# Substitutions in a minibinder against ribonuclease VapC

The starting design is a 69-residue minibinder that lays two helices against ribonuclease VapC from the Terrabacteria group.

Target sequence: MRVLFDSSVIVAALVVSHPSHAACALQLNQALQQDIQGVISTHSLAEIYSVITRLPLQIPIRPQLAQQQLAVNLQHFEFVPLLVEDYQAAIAQMVSLNLPGGGIFDALIAQAAIKANVDKLLTLNPKHFNRLGEVIARLVQVPHFSKSL

Starting design: QEKKELIKQALQFLLKNAPSSLELMAELVKEIINGENTEENLKELESAFEYIIQYEKFFIAFVKDKLSN

A model of the two together, with the target as the first chain:
Amino acid sequence: MRVLFDSSVIVAALVVSHPSHAACALQLNQALQQDIQGVISTHSLAEIYSVITRLPLQIPIRPQLAQQQLAVNLQHFEFVPLLVEDYQAAIAQMVSLNLPGGGIFDALIAQAAIKANVDKLLTLNPKHFNRLGEVIARLVQVPHFSKSL
Amino acid sequence: QEKKELIKQALQFLLKNAPSSLELMAELVKEIINGENTEENLKELESAFEYIIQYEKFFIAFVKDKLSN
Repeated sequence: MRVLFDSSVIVAALVVSHPSHAACALQLNQALQQDIQGVISTHSLAEIYSVITRLPLQIPIRPQLAQQQLAVNLQHFEFVPLLVEDYQAAIAQMVSLNLPGGGIFDALIAQAAIKANVDKLLTLNPKHFNRLGEVIARLVQVPHFSKSL
Repeated sequence: QEKKELIKQALQFLLKNAPSSLELMAELVKEIINGENTEENLKELESAFEYIIQYEKFFIAFVKDKLSN
């Protein structure tokens, strides 16, 4: 199973005090154990670093720790590069949906998911992806503890 | 069953993350002993050490929660 991790899920998995830490860390652990194929866009790599090093924690996550945590936790991930064509496609989609502003970054993550042919898109922000269309919406999942199938 | 599997997965996550933080700490201590960038490296060391402490505290709390519920 091929699973794209949105930045929100990895941030929560790397920040112990995050309310969703346990659920996100256990999903990320499945990728660490190679029980699933983790997928991430190259854009999300930069976004995660930016977010976790700027969190207003009592003891901040400093740059060297952030680098080490990304290297360890993403060691088995497939990285999806975003080329100019992907940016142009994301912009066209935002124009078609008449959505200005920061939603473009969610559209880039959605482009990475389609490009990598993933089975699931894990996010803590399902509404941000559901509005991008039915193809993406069908992939969206929020990390949680499953009881039984 | 499911609770035991969740505890196992949390332990697996801890066992992957803790050694890398200890390796970073060892590198930082070596630089500090050599007098290199001491103030900055002390801040980095505190960050790495606190991260391990938070993980261990979270893991113990998680195990207690799953065994009680």

Helix 1 runs along target residues 25–33 and 64–73. Helix 2 covers the target's I59–R62 loop and continues past target V16, H21 and A22.

All structures and effects on binding here are computational predictions, not measurements. Each design is compared with the parent, the best design so far, which changes only where stated.

## N69Q

Q: Is N69Q predicted to improve recognition of the target?

A: No; predicted recognition is unaffected. Neither amide makes steady contact from the binder's last position, so the extra methylene presumably has nothing to act on.

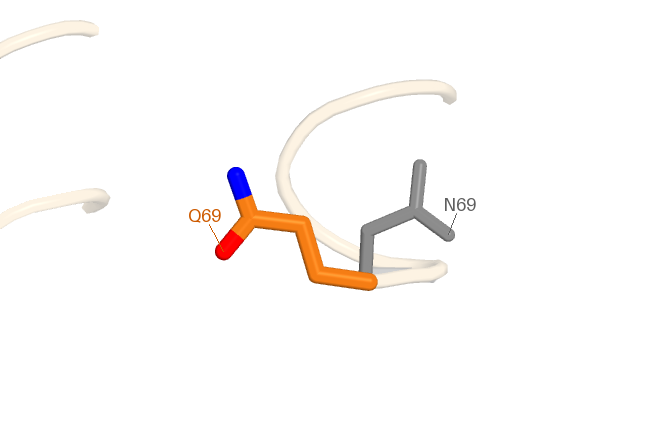
N69Q, with no target residue close enough to draw; close-ups show old side chains in gray, new ones in orange and target residues in blue. The close-ups each come from a single predicted structure, whose polar contacts are dashed; the text counts only contacts that most of the models share.

## S47H

Q: Does S47H favour or disfavour predicted binding?

A: It strongly disfavours it. Binder S47, in helix 2, hydrogen-bonds to the backbone of target P60 and R62 and rests against R62. With histidine, no reliable binding mode emerges. A small hydroxyl can nestle against a backbone where an imidazole ring probably cannot fit.

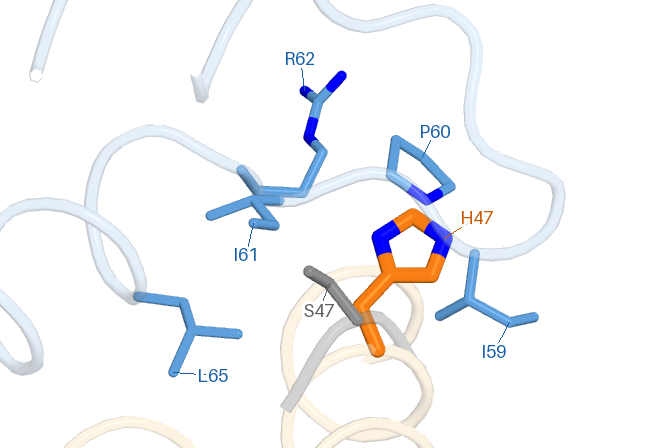
S47H beside target I59, P60, I61, R62 and L65.

## E50S

Q: Is E50S expected to hurt binding?

A: No, it is predicted to help, and this design becomes the parent. Both side chains touch target I59 from helix 2, while binder L6 loses contact with target L26. The contacts do not explain the gain, though removing a charge beside a hydrophobic residue may contribute.

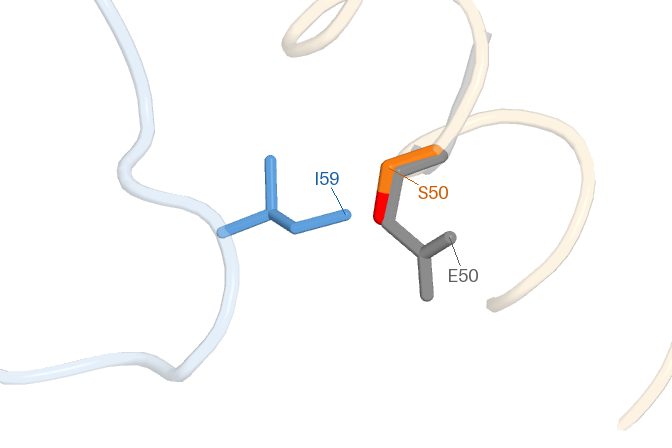
E50S beside target I59.

## Q12E + F58L

Q: Might Q12E + F58L be expected to bind more poorly?

A: Yes, much poorer binding is expected. In the parent, Q12 in helix 1 hydrogen-bonds to target N29 and touches Q33, while F58 in helix 2 covers target V16, H21 and A22. The variant cannot be placed with confidence. Glutamate lacks the amide's hydrogen-bond donor and leucine covers less surface, so either could be responsible.

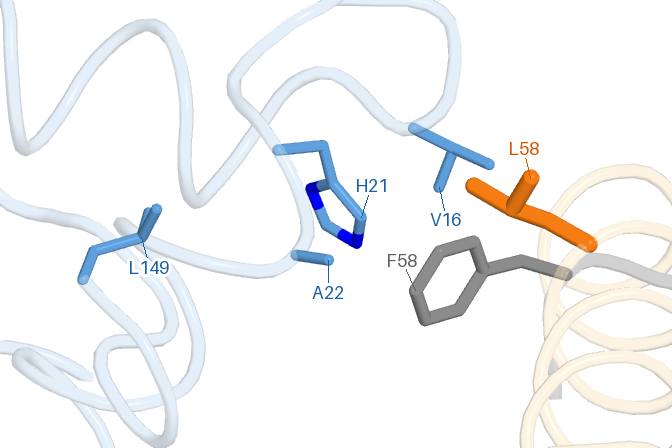
F58L near target V16, H21, A22 and L149.

## N69Q with S50 in place

Q: Does N69Q improve predicted recognition in this parent?

A: No, predicted recognition worsens. Binder N69 now grazes target K147, whereas glutamine makes no steady contact. So marginal a difference hardly explains the drop.

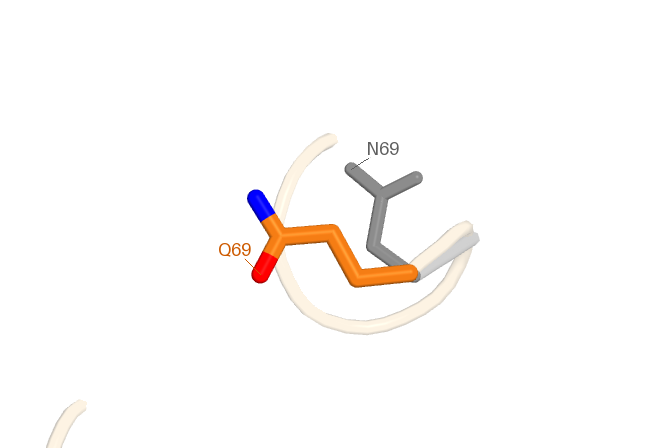
N69Q, with no target residue within drawing range.

## K16V + Y51Q

Q: Does K16V + Y51Q favour or disfavour predicted binding?

A: It strongly favours it, and this design becomes the parent. In helix 1, valine keeps lysine's contact with target L32, offering a nonpolar partner without a charge. In helix 2, glutamine keeps tyrosine's hydrogen bond to the target L14 backbone and its packing against L65 and Q69, but no longer packs against L14.

Binder Y55 gains a hydrogen bond to target Q69, while binder positions 20, 21 and 51 lose theirs in this model. Binder E44 also loses its salt bridge to target R62. The gain may reflect better fit, but neither substitution can be credited alone.

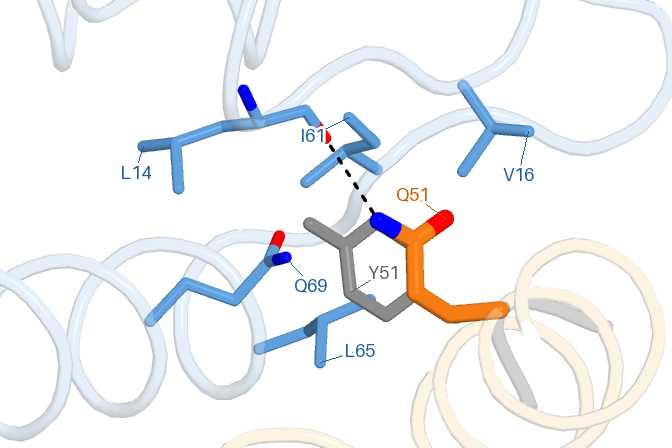
Y51Q among target L14, V16, I61, L65 and Q69.

## N69Q with V16 and Q51 in place

Q: Is N69Q expected to hurt binding in this parent?

A: No, predicted binding is essentially unchanged. Neither residue holds a contact with the target, which suggests that the binder's tail contributes little.

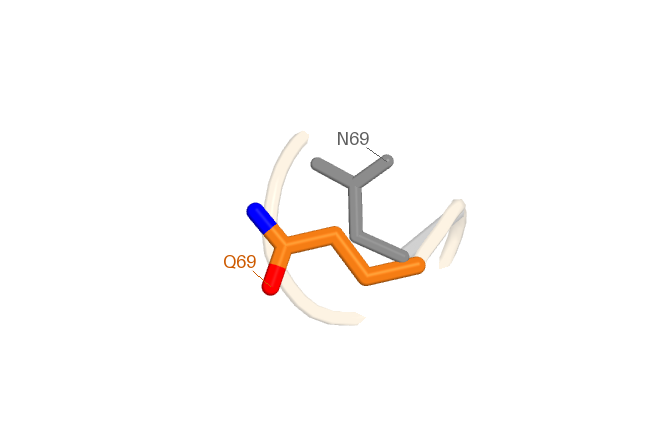
N69Q, shown without target residues because none lies close enough.

## S21I

Q: Might S21I be expected to bind more poorly?

A: No; it should bind better by prediction, and it becomes the parent. Serine in helix 1 only brushes target L65, whereas isoleucine packs against it, plausibly burying more hydrophobic surface. Nearby, binder S20 trades packing against target Q68 for a hydrogen bond, and binder Y55 settles against target Q69.

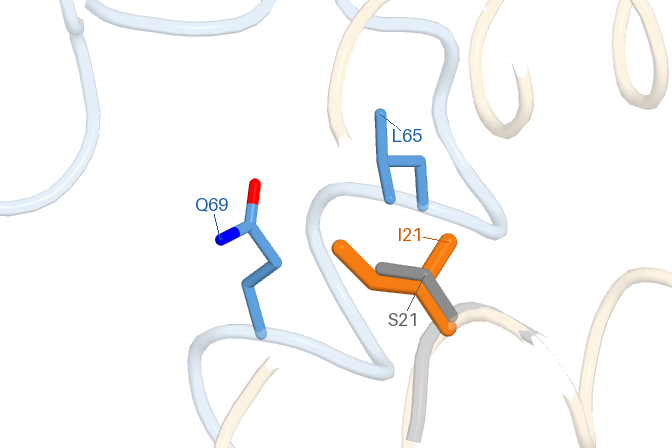
S21I beside target L65 and Q69.

## E44K + E46H

Q: Is E44K + E46H predicted to improve recognition?

A: No, predicted recognition worsens sharply. In the parent's helix 2, E44 lies against target R62 and Q64 and hydrogen-bonds to the Q64 backbone, while E46 touches target I59. The variant has no dependable pose. Lysine cannot accept that hydrogen bond, but this pair does not separate the two effects.

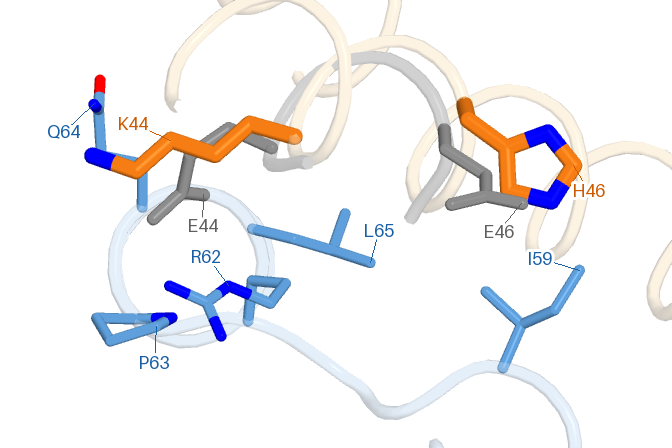
E44K + E46H laid onto the parent's pose, near target I59 and R62–L65.

## L24I

Q: Does L24I favour or disfavour predicted binding?

A: It disfavours it. Leucine in helix 1 reaches target Q64, L65 and Q68, but isoleucine reaches only Q68. Binder Q51 and Y55 also stop packing against target Q69, although Q51 picks up target I61. Branching closer to the backbone seems to give the wrong shape despite similar hydrophobicity.

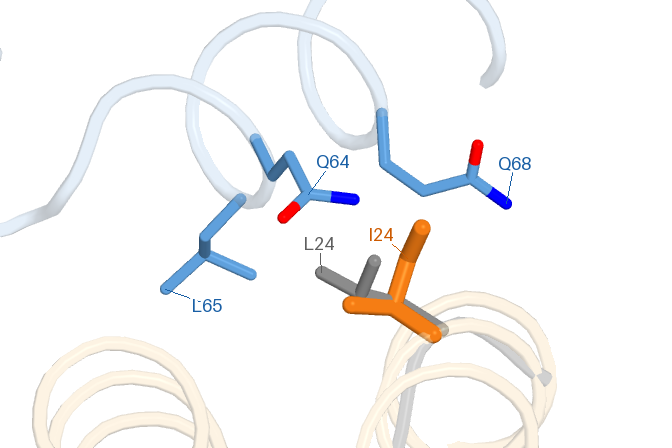
L24I beside target Q64, L65 and Q68.

## K43E

Q: Is K43E expected to hurt binding?

A: No, predicted binding is essentially unchanged. Lysine in helix 2 rests against target R62, and glutamate forms a salt bridge with it. Binder E40 loses its own bridge to R62, so the arginine appears simply to swap partners.

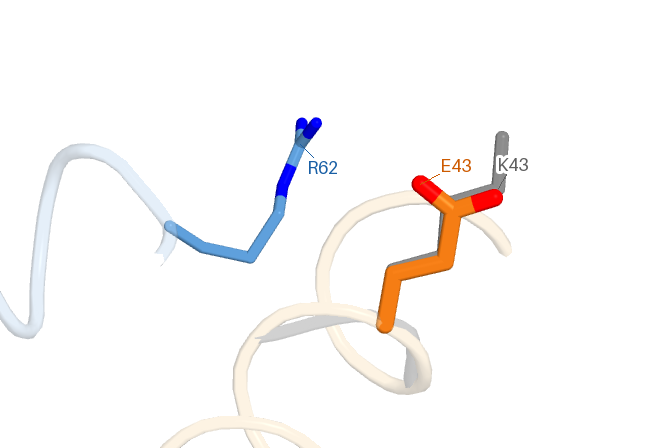
K43E beside target R62.

## E44K

Q: Might E44K alone be expected to bind more poorly?

A: Yes, far poorer binding is expected. The parent's contacts from E44 to target R62 and Q64 give way to an uncertain pose, so E46H is not needed for the earlier collapse. Glutamate can accept a hydrogen bond from the Q64 backbone near the start of a target helix. Lysine cannot, and may also repel R62.

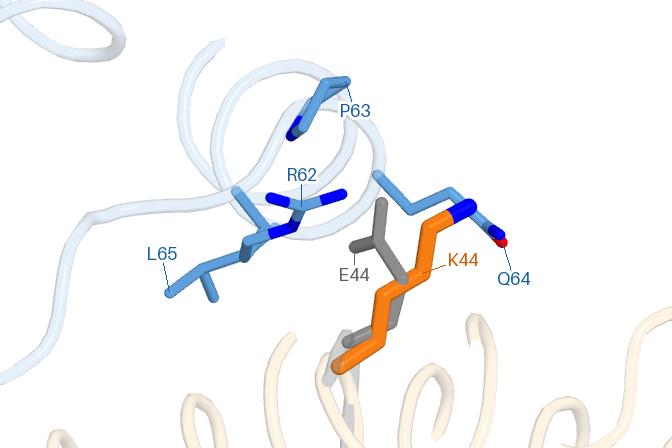
E44K laid onto the parent's pose, near target R62, P63, Q64 and L65.

## E40R + K43A

Q: Is E40R + K43A predicted to improve recognition?

A: No; predicted recognition is unaffected. Binder position 40 loses its salt bridge to target R62 and position 43 its packing, leaving both only grazing the arginine. Binder E44 gains a bridge to R62, which may compensate.

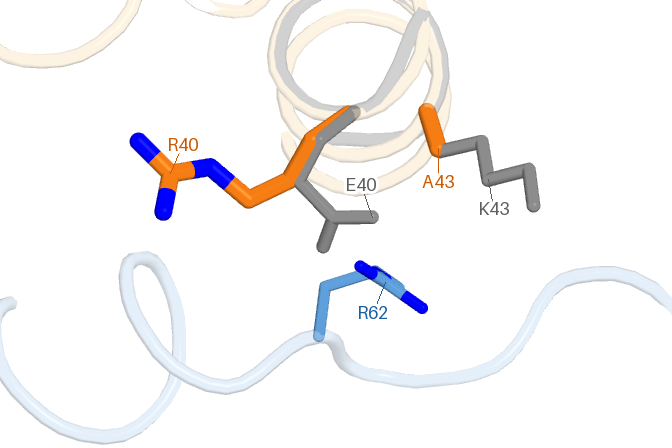
E40R + K43A beside target R62.

## E2Y + A48Q

Q: Does E2Y + A48Q favour or disfavour predicted binding?

A: It strongly disfavours it. Binder E2 in helix 1 has no steady contact, and A48 in helix 2 just reaches target L65. The variant yields no trustworthy pose. Glutamine may crowd a space suited to alanine, but neither substitution is tested alone.

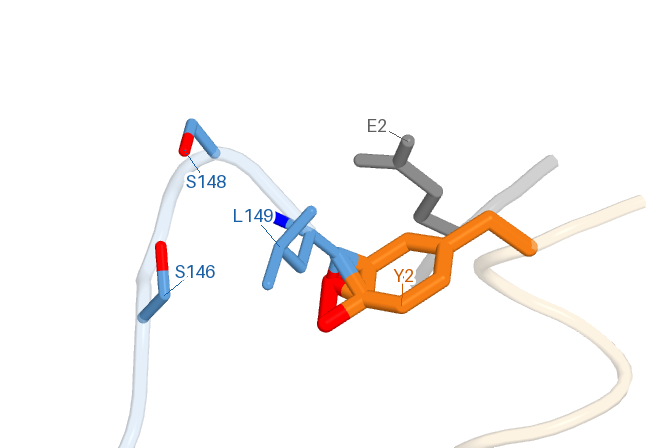
E2Y near target S146, S148 and L149.

## Q9E

Q: Is Q9E expected to hurt binding?

A: Yes, it hurts predicted binding badly. Glutamate in helix 1 keeps glutamine's backbone hydrogen bond to target N29 and adds another bond to N29, packing against L26 and a salt bridge to K147. These contacts do not explain the loss: a richer set of contacts need not make a better design.

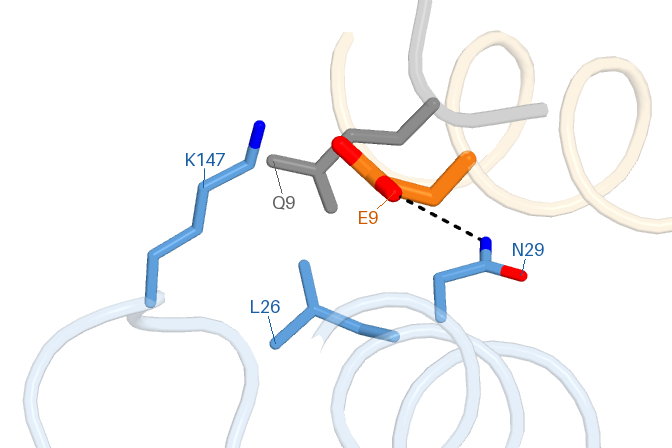
Q9E near target L26, N29 and K147, with the old binder laid onto the new pose.

## E44W

Q: Might E44W be expected to bind more poorly?

A: Yes, much poorer binding is expected. Tryptophan replaces the glutamate that fits against target R62 and Q64, and no convincing pose remains. Since a neutral residue fails too, charge repulsion is not the whole story. Both replacements are larger and cannot accept the hydrogen bond from the Q64 backbone.

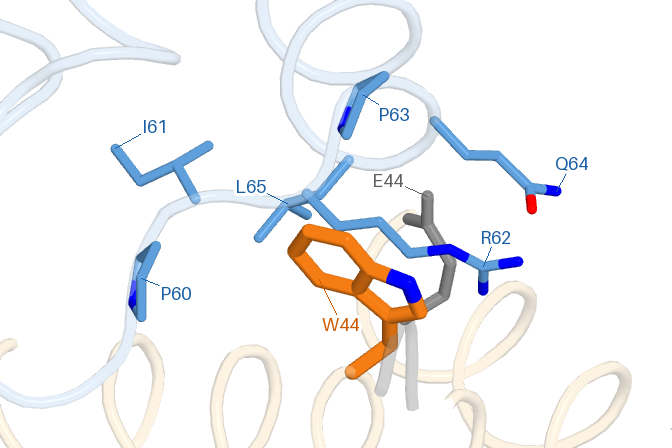
E44W beside target residues P60 through L65.

## A10R + Q54L

Q: Is A10R + Q54L predicted to improve recognition?

A: No, predicted recognition worsens greatly. Alanine in helix 1 skims target L26, whereas arginine hydrogen-bonds to target H21. In helix 2, leucine keeps glutamine's contact with target V16. Binder L6 and Q9 gain contact with target L26, but binder Y55 and F62 lose packing against target Q69 and A22, respectively. The long arginine may shift the helices, though Q54L could share the blame.

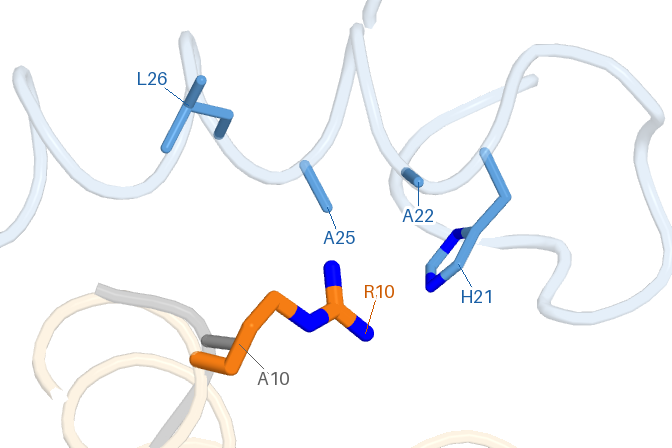
A10R near target H21, A22, A25 and L26.

## L28H + Y55S

Q: Does L28H + Y55S favour or disfavour predicted binding?

A: It disfavours it. Histidine in helix 1 packs against and hydrogen-bonds to target Q64, which leucine hardly reaches. In helix 2, serine gives up tyrosine's packing against target V16 and Q69 and its hydrogen bond to Q69.

Binder S20, E44 and Q51 also lose hydrogen bonds, although S20 gains packing against target Q68 and E44 a salt bridge to target R62. The missing ring is a plausible cause, but it is not isolated.

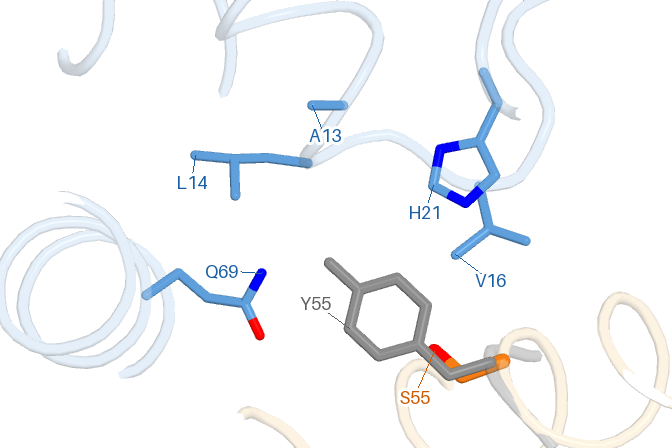
Y55S among target A13, L14, V16, H21 and Q69.

## Q51P + Y55S

Q: Is Q51P + Y55S expected to hurt binding?

A: Yes, it hurts predicted binding severely. In the parent, Q51 hydrogen-bonds to the target L14 backbone, and both binder residues bond to target Q69. The variant finds no credible pose. Proline cannot make these bonds and may distort helix 2, compounding the loss of the tyrosine.

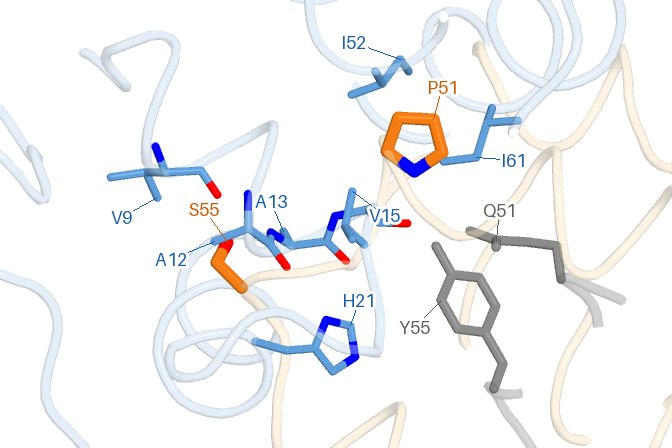
Q51P + Y55S laid onto the parent's pose, near target A13, L14, H21 and I61.

## The final design

The best design carries E50S, K16V + Y51Q and S21I. Its interface is confidently modelled, and it is predicted to bind far better than the starting design.

Final sequence: QEKKELIKQALQFLLVNAPSILELMAELVKEIINGENTEENLKELESAFSQIIQYEKFFIAFVKDKLSN

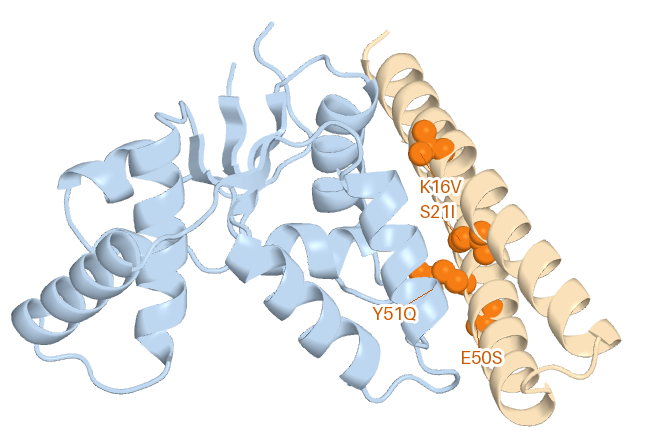
The final complex, with the target pale blue, the binder pale orange and the changed side chains as orange spheres.

## What this target wants from a binder

At the target's P60–Q64 stretch, the predictions favour binder S47 and E44, whose compact polar side chains bond to exposed backbone. Serine is preferred to glutamate at binder position 50, beside target I59. Binder positions 40 and 43 tolerate the charge changes tried.

Around target L65, they favour hydrophobic side chains of the right shape: isoleucine at binder position 21 and leucine at 24. Binder V16, against target L32, and Q51, bonding to target L14 and Q69, are favoured as a pair.

The modelled interface also rests on aromatic binder residues: F13 against target A25, L28, N29 and L32, Y55 against target V16 and Q69, and F58 and F62 around target A22. Binder Q9 and Q12 bond to target N29, N17 to target N73, and S20 to target Q68. Of these residues, only Q9 is tested alone.

The predictions argue against histidine at binder position 47, lysine or tryptophan at 44, glutamate at 9 and isoleucine at 24. On the weaker evidence of paired substitutions, they also discourage enlarging A10 or A48, shrinking Y55 or F58, and placing proline within helix 2.